Shaping a nanobody against a Streptomyces toxin-antitoxin protein

The surface this nanobody covers runs from a short strand, through a loop, onto neighbouring helices, and mixes hydrophobic side chains with polar and charged ones. It belongs to the cytotoxic translational repressor of a toxin-antitoxin stability system from Streptomyces jumonjinensis. All structures here are computed, and the effect of each swap is inferred from them rather than measured.

Target sequence: MTWRVIIPTDFQQRIWDLPPGPRSALHDFVAERLRIDPHAATSPYGQDPGGPVQVRTAAVGPLITAWIVSAKSGDITLVELVHAG

Starting nanobody, numbered sequentially along the chain: QVQLVESGGGLVQAGGSLRLSCAASGRTDDIEMVGWFRQAQGKEREFVATISWGGGKTYYTNSVKGRFTISRDDATNTVYLQMNSLKPEDTAIYYCAASNVVLGSGQILEDFADYWGQGTQVTVSS

Folding the sequences together gives this model.
């Protein structure tokens, strides 16, 4: 099953403004891990009871990211991006 | 793996038209967006136009809006860029690019373009 990764408009400028290293790391994470196996690539947010739509997080180098992973639609949507540096 | 091959470039007088083609082959089922970039000599590569792989949604940079039309032939996995009312400033190498990611603005970010063609030269004489 191939997941569809969605980067909403409001995050594209924020990604564009990242330094090249973190921006490249985010791309590699998405291309090589997240869209392949999102549950292996991320951790549950909080105490997740399980279900078809989950909030999940991942650290990607200096980035803290959060995603909505929907098994109903097959979509993975970026919902938080924080650059700790 | 996805391969993108451009064709249709050439020399044309100002006010003229060209149609560029981008044939996609390989594992095209993972493609979400296809588009065109261009690079004029001595300048950075810039985004031109995008179409969703499903063919329904298009986006254009402002300088080509109304003059260029992007389209897709689903039967042949080929994306076209119809370029009308060409100007000398449209002179560039035009690259086809594809992304595995849905980008909400419609613009493919260059760093998120997963596959690139070899480029085809478009030269517009005054």
């Amino acid at each position: 099953m191939t997941w569809r990764v969605i980067i909403p408009t409001d995050f594209q400028q924020r990604i564009w403004d990242l330094p090249p290293g973190p921006r490249s790391a985010l791309h590699d994470f998405v291309a090589e891990r997240l869209r392949i196996d999102p549950h292996a690539a991320t951790s549950p947010y909080g105490q997740d009871p399980g279900g078809p739509v989950q909030v999940r997080t991942a650290a990607v180098g200096p980035l803290i990211t959060a995603w909505i992973v929907s098994a109903k639609s097959g979509d993975i949507t970026l919902v938080e991006l924080v650059h700790a540096g | 793996q996805v391969q993108l091959v451009e064709s249709g470039g050439g020399l044309v007088q100002a006010g003229g038209s060209l149609r560029l083609s981008c044939a996609a082959s390989g594992r095209t089922d993972d493609i979400e967006m296809v588009g065109w970039f261009r690079q004029a000599q001595g300048k950075e590569r810039e985004f031109v136009a995008t179409i969703s792989w499903g063919g329904g949604k298009t986006y254009y940079t402002n300088s080509v809006k109304g003059r260029f039309t992007i389209s897709r032939d689903d039967a042949t996995n080929t994306v076209y860029l119809q370029m009308n009312s060409l100007k000398p400033e449209d002179t560039a190498i035009y690259y086809c690019a594809a992304s595995n990611v849905v980008l909400g603005s419609g613009q493919i970010l260059e760093d998120f373009a997963d596959y690139w063609g070899q480029g085809t030269q478009v030269t517009v004489s005054s």

The binder's CDR3 loop makes most of the starting interface, pairing with the target strand and reaching across to the helices. In CDR1, binder Asp30 forms a salt bridge with target Arg35. Each mutant is compared with the reference, the best design so far, which is initially this nanobody.

What does G104E do? Binder Gly104 has no side chain, but its backbone hydrogen-bonds to target Ile7, Thr9 and Gln12.

Prediction: Modelled affinity rises sharply, and this mutant becomes the reference. Glu104 keeps the bonds to Ile7 and Gln12, loses the one to Thr9, and lies against target Ile6, Ile7 and Pro8. No salt bridge appears, so the benefit probably comes from added packing more than from charge.

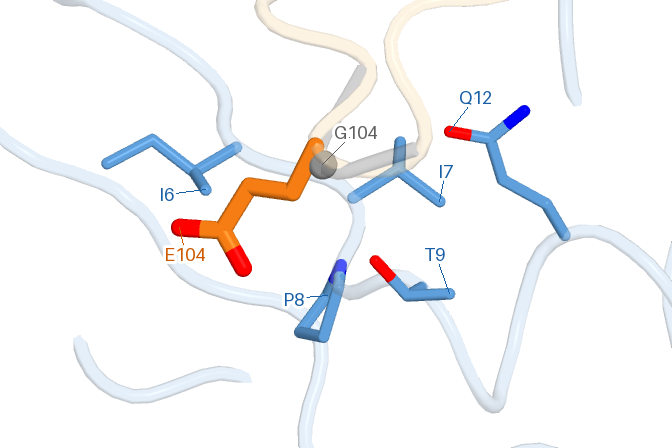
G104E beside target Ile6, Ile7, Pro8, Thr9 and Gln12, with the old residue gray, the new one orange and the target blue. Here and below, any dashes link polar atoms that lie close in one sampled model; some don't hold up in repeat predictions, and the text doesn't count them.

How does V101R fare? Binder Val101 rests on target Val5 and Ile7.

Prediction: There is a large fall in predicted affinity, and the reference stands. The binder adopts a different pose, with Arg101 only grazing target Gln12. A long, charged side chain probably cannot settle on this hydrophobic patch.

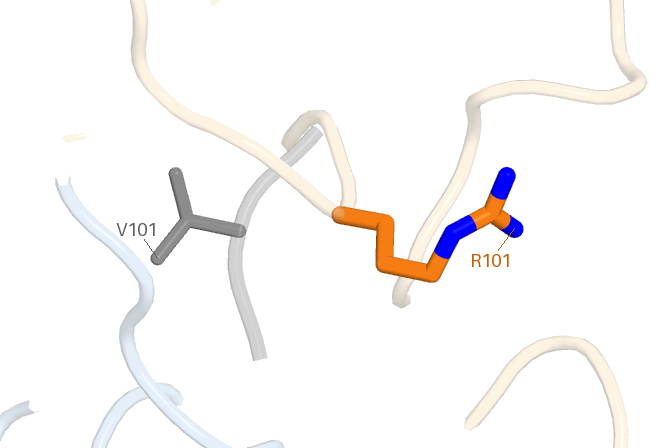
V101R, with the old binder laid onto the new pose and no target residue near enough to draw.

What follows from L103F? Binder Leu103 contacts target Ile7 and Gln12.

Prediction: Computed affinity rises, and the swap is carried forward. Phe103 touches the same residues, while binder Leu109 gains contact with Gln12 and some neighbouring contacts drop away. The larger aromatic ring may fill the space beside Ile7 more fully.

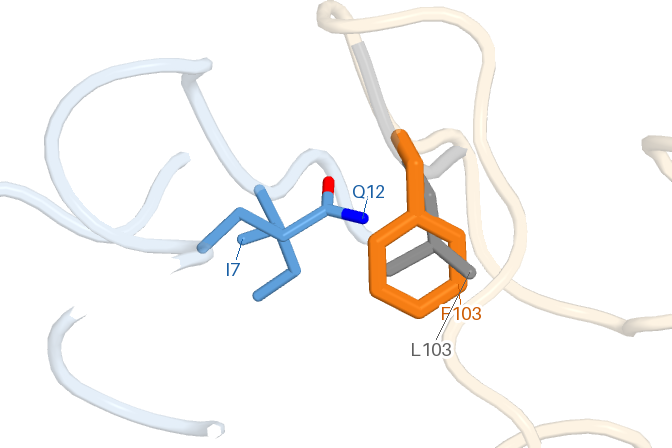
L103F beside target Ile7 and Gln12.

What happens when I108E and L109F come together? Binder Ile108 just brushes target Gln12, while Leu109 sits against target Gln12, Ile15 and Trp16.

Prediction: Expected affinity falls steeply, and neither swap is kept. The binder cannot be placed reliably, so there are no contacts to show whether the new charge, the bulkier ring or both are responsible.

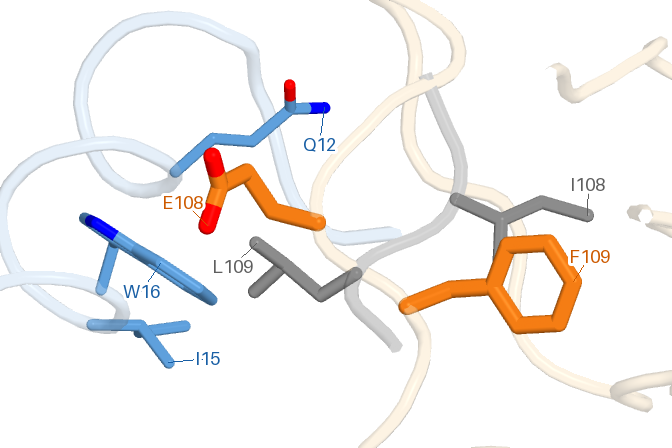
I108E and L109F with target Gln12, Ile15 and Trp16.

What about E32Q with L109I? Binder Glu32 lies against target Arg4, and Leu109 against target Gln12, Ile15 and Trp16.

Prediction: The pair raises predicted affinity, and both swaps enter the reference. Gln32 still meets Arg4, and Ile109 keeps Gln12 and Ile15 but leaves Trp16. Binder Ser105 takes over from Phe103 in packing against Gln12, and binder Asp111 settles against target Arg23. CDR3 may be seated better, though neither swap can be credited alone.

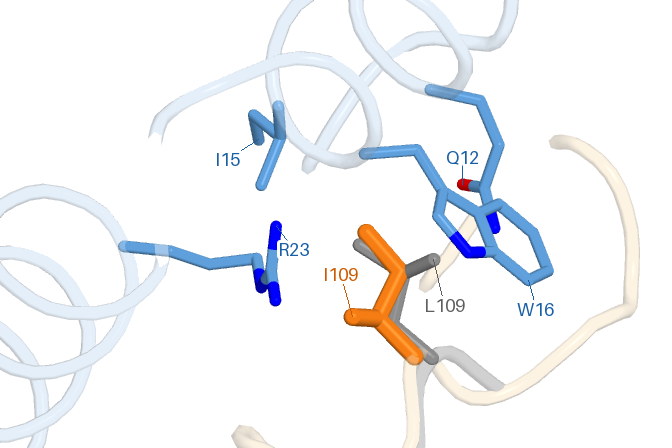
L109I with target Gln12, Ile15, Trp16 and Arg23.

How does E104P compare? Binder Glu104 touches target Ile6 and Pro8, and its backbone hydrogen-bonds to that of Ile7.

Prediction: Modelled affinity falls, so Glu104 stays. Proline preserves the contacts with Ile6 and Pro8, but the bond to Ile7 disappears. The likely cause is that proline lacks the backbone amide hydrogen that glycine and glutamate both offer.

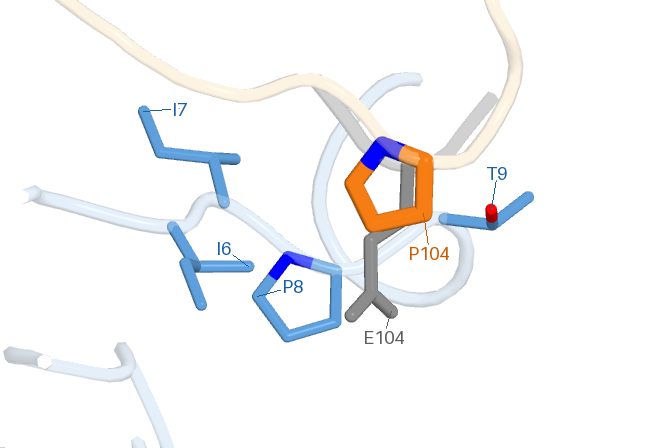
E104P beside target Ile6, Ile7, Pro8 and Thr9.

What is the effect of V101T? Binder Val101 sits on target Val5 and Ile7.

Prediction: Computed affinity is about the same, and the reference keeps valine. Thr101 meets the same residues. Threonine is close to valine in size and branching, which may explain why it is tolerated where arginine is not.

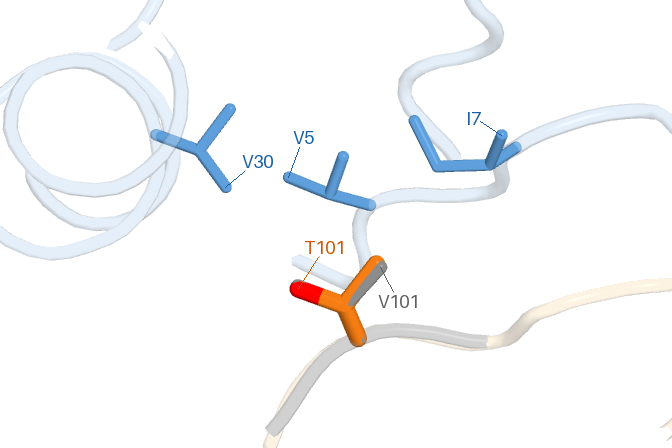
V101T with target Val5, Ile7 and Val30.

What comes of N100T? Binder Asn100 leans on target Arg35.

Prediction: Expected affinity holds level, and the swap is not adopted. Thr100 also rests against Arg35, suggesting that either small, neutral polar side chain serves here.

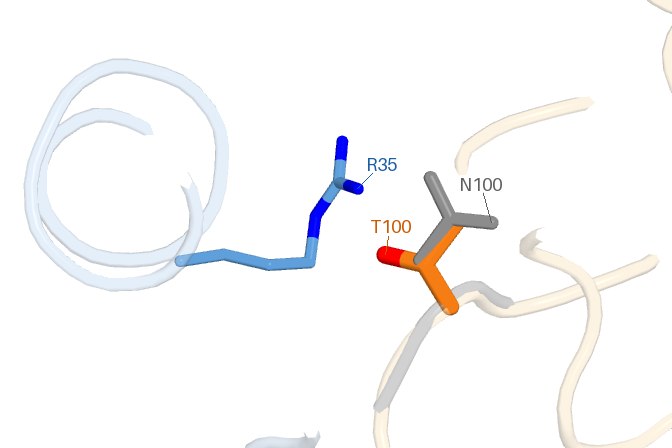
N100T beside target Arg35.

How does the interface respond to F112E? Binder Phe112 nestles against Ile15, Leu26 and His27 on the target helices.

Prediction: Modelled affinity falls a long way, and Phe112 remains. Glu112 retains only His27, and binder Ile109 also loses touch with Ile15. A carboxylate is presumably a poor substitute for a ring covering these hydrophobic side chains.

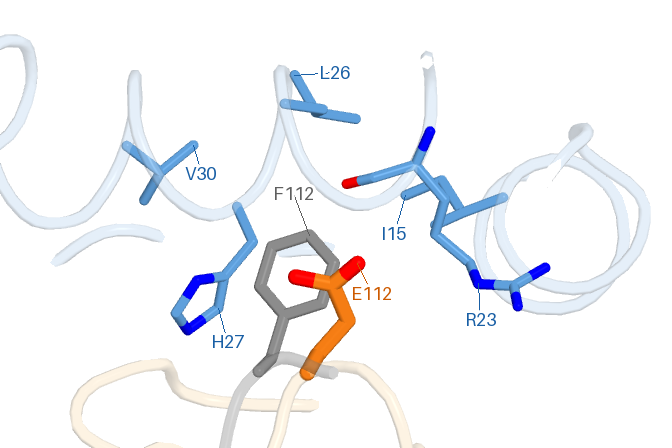
F112E with target Ile15, Arg23, Leu26, His27 and Val30.

What do E104W and S105V do together? Binder Glu104 contacts target Ile6, Ile7 and Pro8. Binder Ser105 lies against target Thr9 and Gln12, hydrogen-bonding to the former through its backbone and the latter through its side chain.

Prediction: A large fall in computed affinity leaves the reference unchanged. The pose is too uncertain for contacts to be read. Tryptophan may be too bulky, and valine lacks serine's hydroxyl, but their effects cannot be separated.

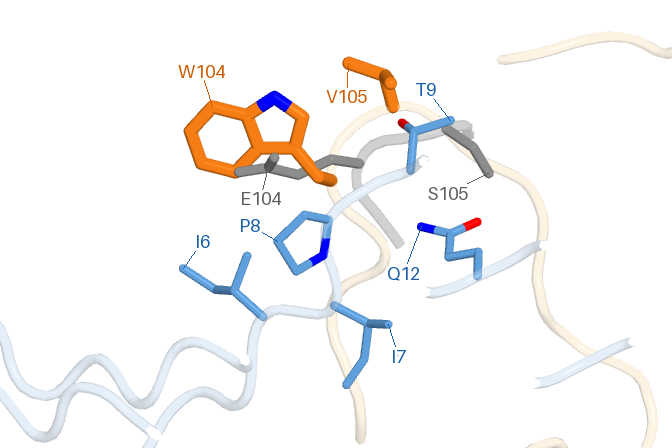
E104W and S105V with target Ile6, Ile7, Pro8, Thr9 and Gln12.

Where does V102Y lead? Binder Val102 pairs its backbone with target Val5 and Ile7, and its side chain lies over target Arg4 and Ile6.

Prediction: There is little change in predicted affinity, so Val102 stays. Tyr102 reproduces both the packing and the hydrogen bonds, which suggests room for a larger side chain.

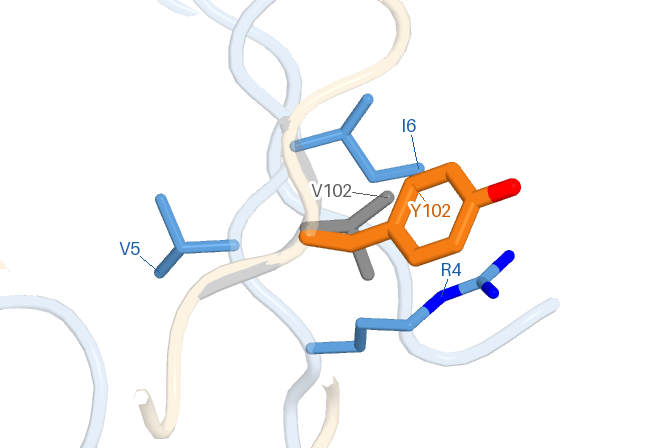
V102Y beside target Arg4, Val5 and Ile6.

And V102H? It replaces the same valine, which runs along the target from Arg4 to Ile7.

Prediction: Modelled affinity again holds steady, as does the reference. His102 keeps the same contacts. This position probably contributes mainly through its backbone, which valine, tyrosine and histidine all supply.

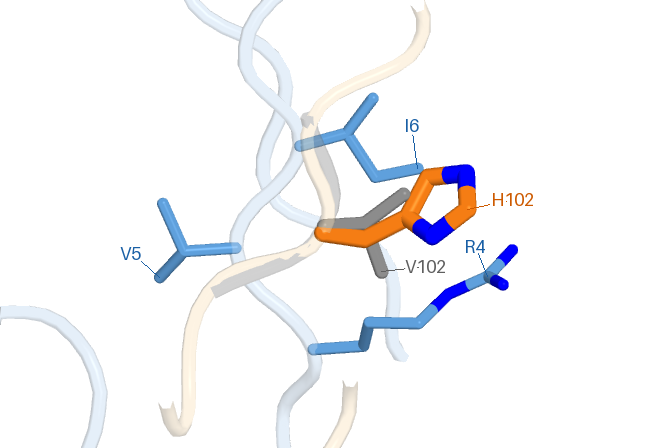
V102H beside target Arg4, Val5 and Ile6.

How does S105E fare with F112V? Binder Ser105 hydrogen-bonds to target Thr9 and Gln12, while Phe112 covers target Ile15, Leu26 and His27.

Prediction: Expected affinity falls sharply, and both swaps are dropped. No dependable pose emerges to explain it. Losing the ring would fit the F112E result, but replacing the small serine with glutamate could also contribute.

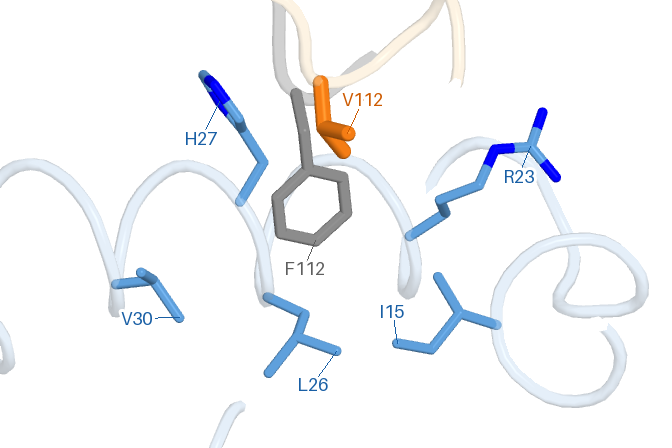
F112V with target Ile15, Arg23, Leu26, His27 and Val30.

What results from V101I with F103H? Binder Val101 touches target Val5 and Ile7, and Phe103 also rests on Ile7.

Prediction: Computed affinity falls, and the reference is retained. Ile101 keeps valine's partners and reaches target Val30, and binder Phe112 gains contacts too, but His103 scarcely meets Ile7. The more polar ring may cost more than those gains return, although neither swap is tested alone.

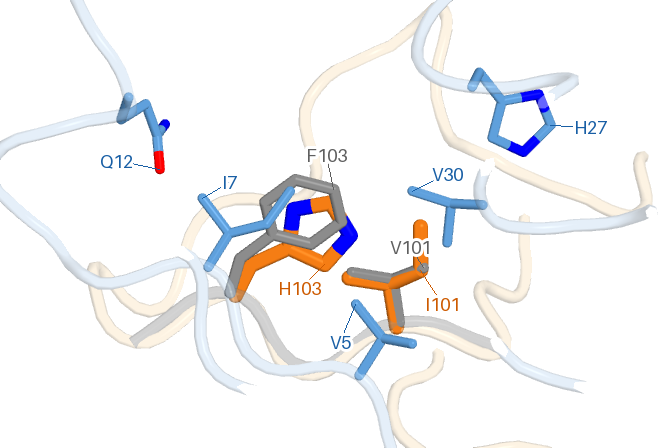
V101I and F103H with target Val5, Ile7, Gln12, His27 and Val30.

What if N100K accompanies D111E? Binder Asn100 touches target Arg35, and Asp111 lies against target Arg23 in a salt bridge.

Prediction: This mutant shows a fall in predicted affinity and is set aside. Glu111 preserves the salt bridge, while Lys100 brings a positive charge up against Arg35. Repulsion is a plausible cause, though a cost from the longer acid cannot be excluded.

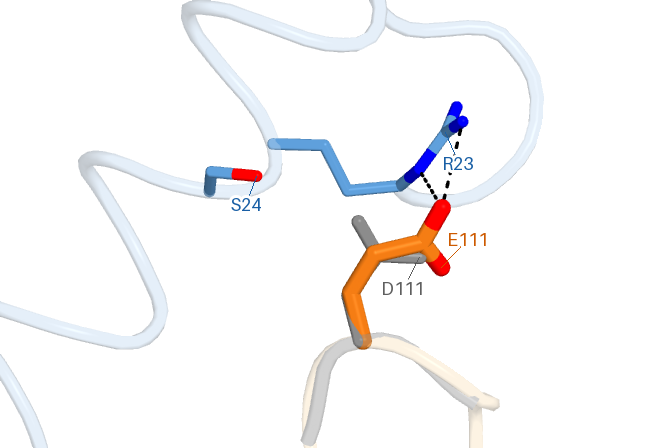
D111E beside target Arg23 and Ser24.

What does F103N do alongside D111E? Binder Phe103 sits on target Ile7, and Asp111 pairs with target Arg23.

Prediction: Modelled affinity falls heavily, and neither swap is kept. The pose shifts, leaving Asn103 with only glancing contacts around Ile7. Glu111 loses Arg23 and instead makes a backbone hydrogen bond to target His27, and the salt bridge from binder Asp30 to target Arg35 breaks. Since Glu111 keeps its bridge in the previous mutant, lost hydrophobic packing at position 103 is the likelier trigger, though it is not isolated.

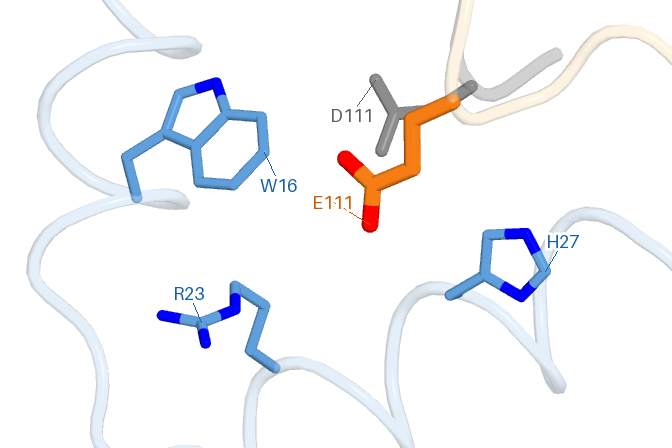
D111E with target Trp16, Arg23 and His27, the old binder laid onto the new pose.

The best design overall carries E32Q, L103F, G104E and L109I. Its predicted affinity is far above that of the starting nanobody, and its interface is modelled with confidence.

Final sequence: QVQLVESGGGLVQAGGSLRLSCAASGRTDDIQMVGWFRQAQGKEREFVATISWGGGKTYYTNSVKGRFTISRDDATNTVYLQMNSLKPEDTAIYYCAASNVVFESGQIIEDFADYWGQGTQVTVSS

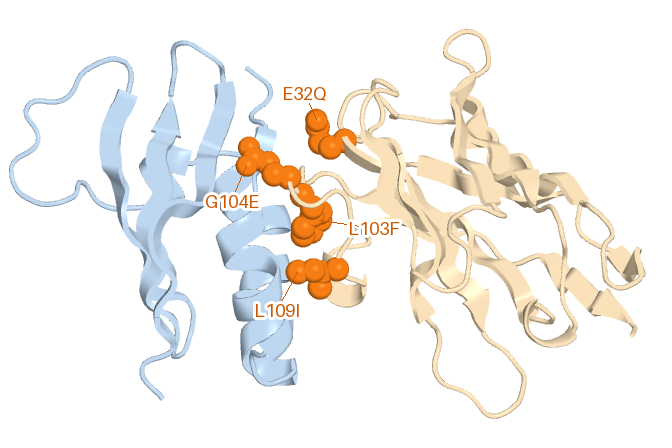
The final complex, with the target pale blue, the binder pale orange and side chains that differ from the start as orange spheres.

The predictions favor a CDR3 whose backbone pairs with target Val5 and Ile7 through binder positions 102 and 104. Position 102 accepts valine, tyrosine or histidine. At 104, glutamate does best of the residues tried, apparently because it covers target Ile6 and Pro8 while keeping the backbone bond. Nearby, the predictions prefer a compact valine or threonine at 101 and phenylalanine at 103.

On the helices, they favor binder Phe112 against target Ile15, Leu26 and His27, with Ile109 also on Ile15, a choice supported only together with Gln32. Polar contacts complete the favored interface: binder Ser105 bonds to target Thr9 and Gln12, binder Asp30 and Asp111 meet target Arg35 and Arg23 respectively, and a small neutral residue occupies binder position 100.

The clearest things to avoid in the binder are arginine at 101, proline at 104 and glutamate at 112. With less certainty, because the swaps come in pairs, the predictions also disfavor polar residues at 103, lysine at 100, replacing Ser105, and combining Glu108 with Phe109.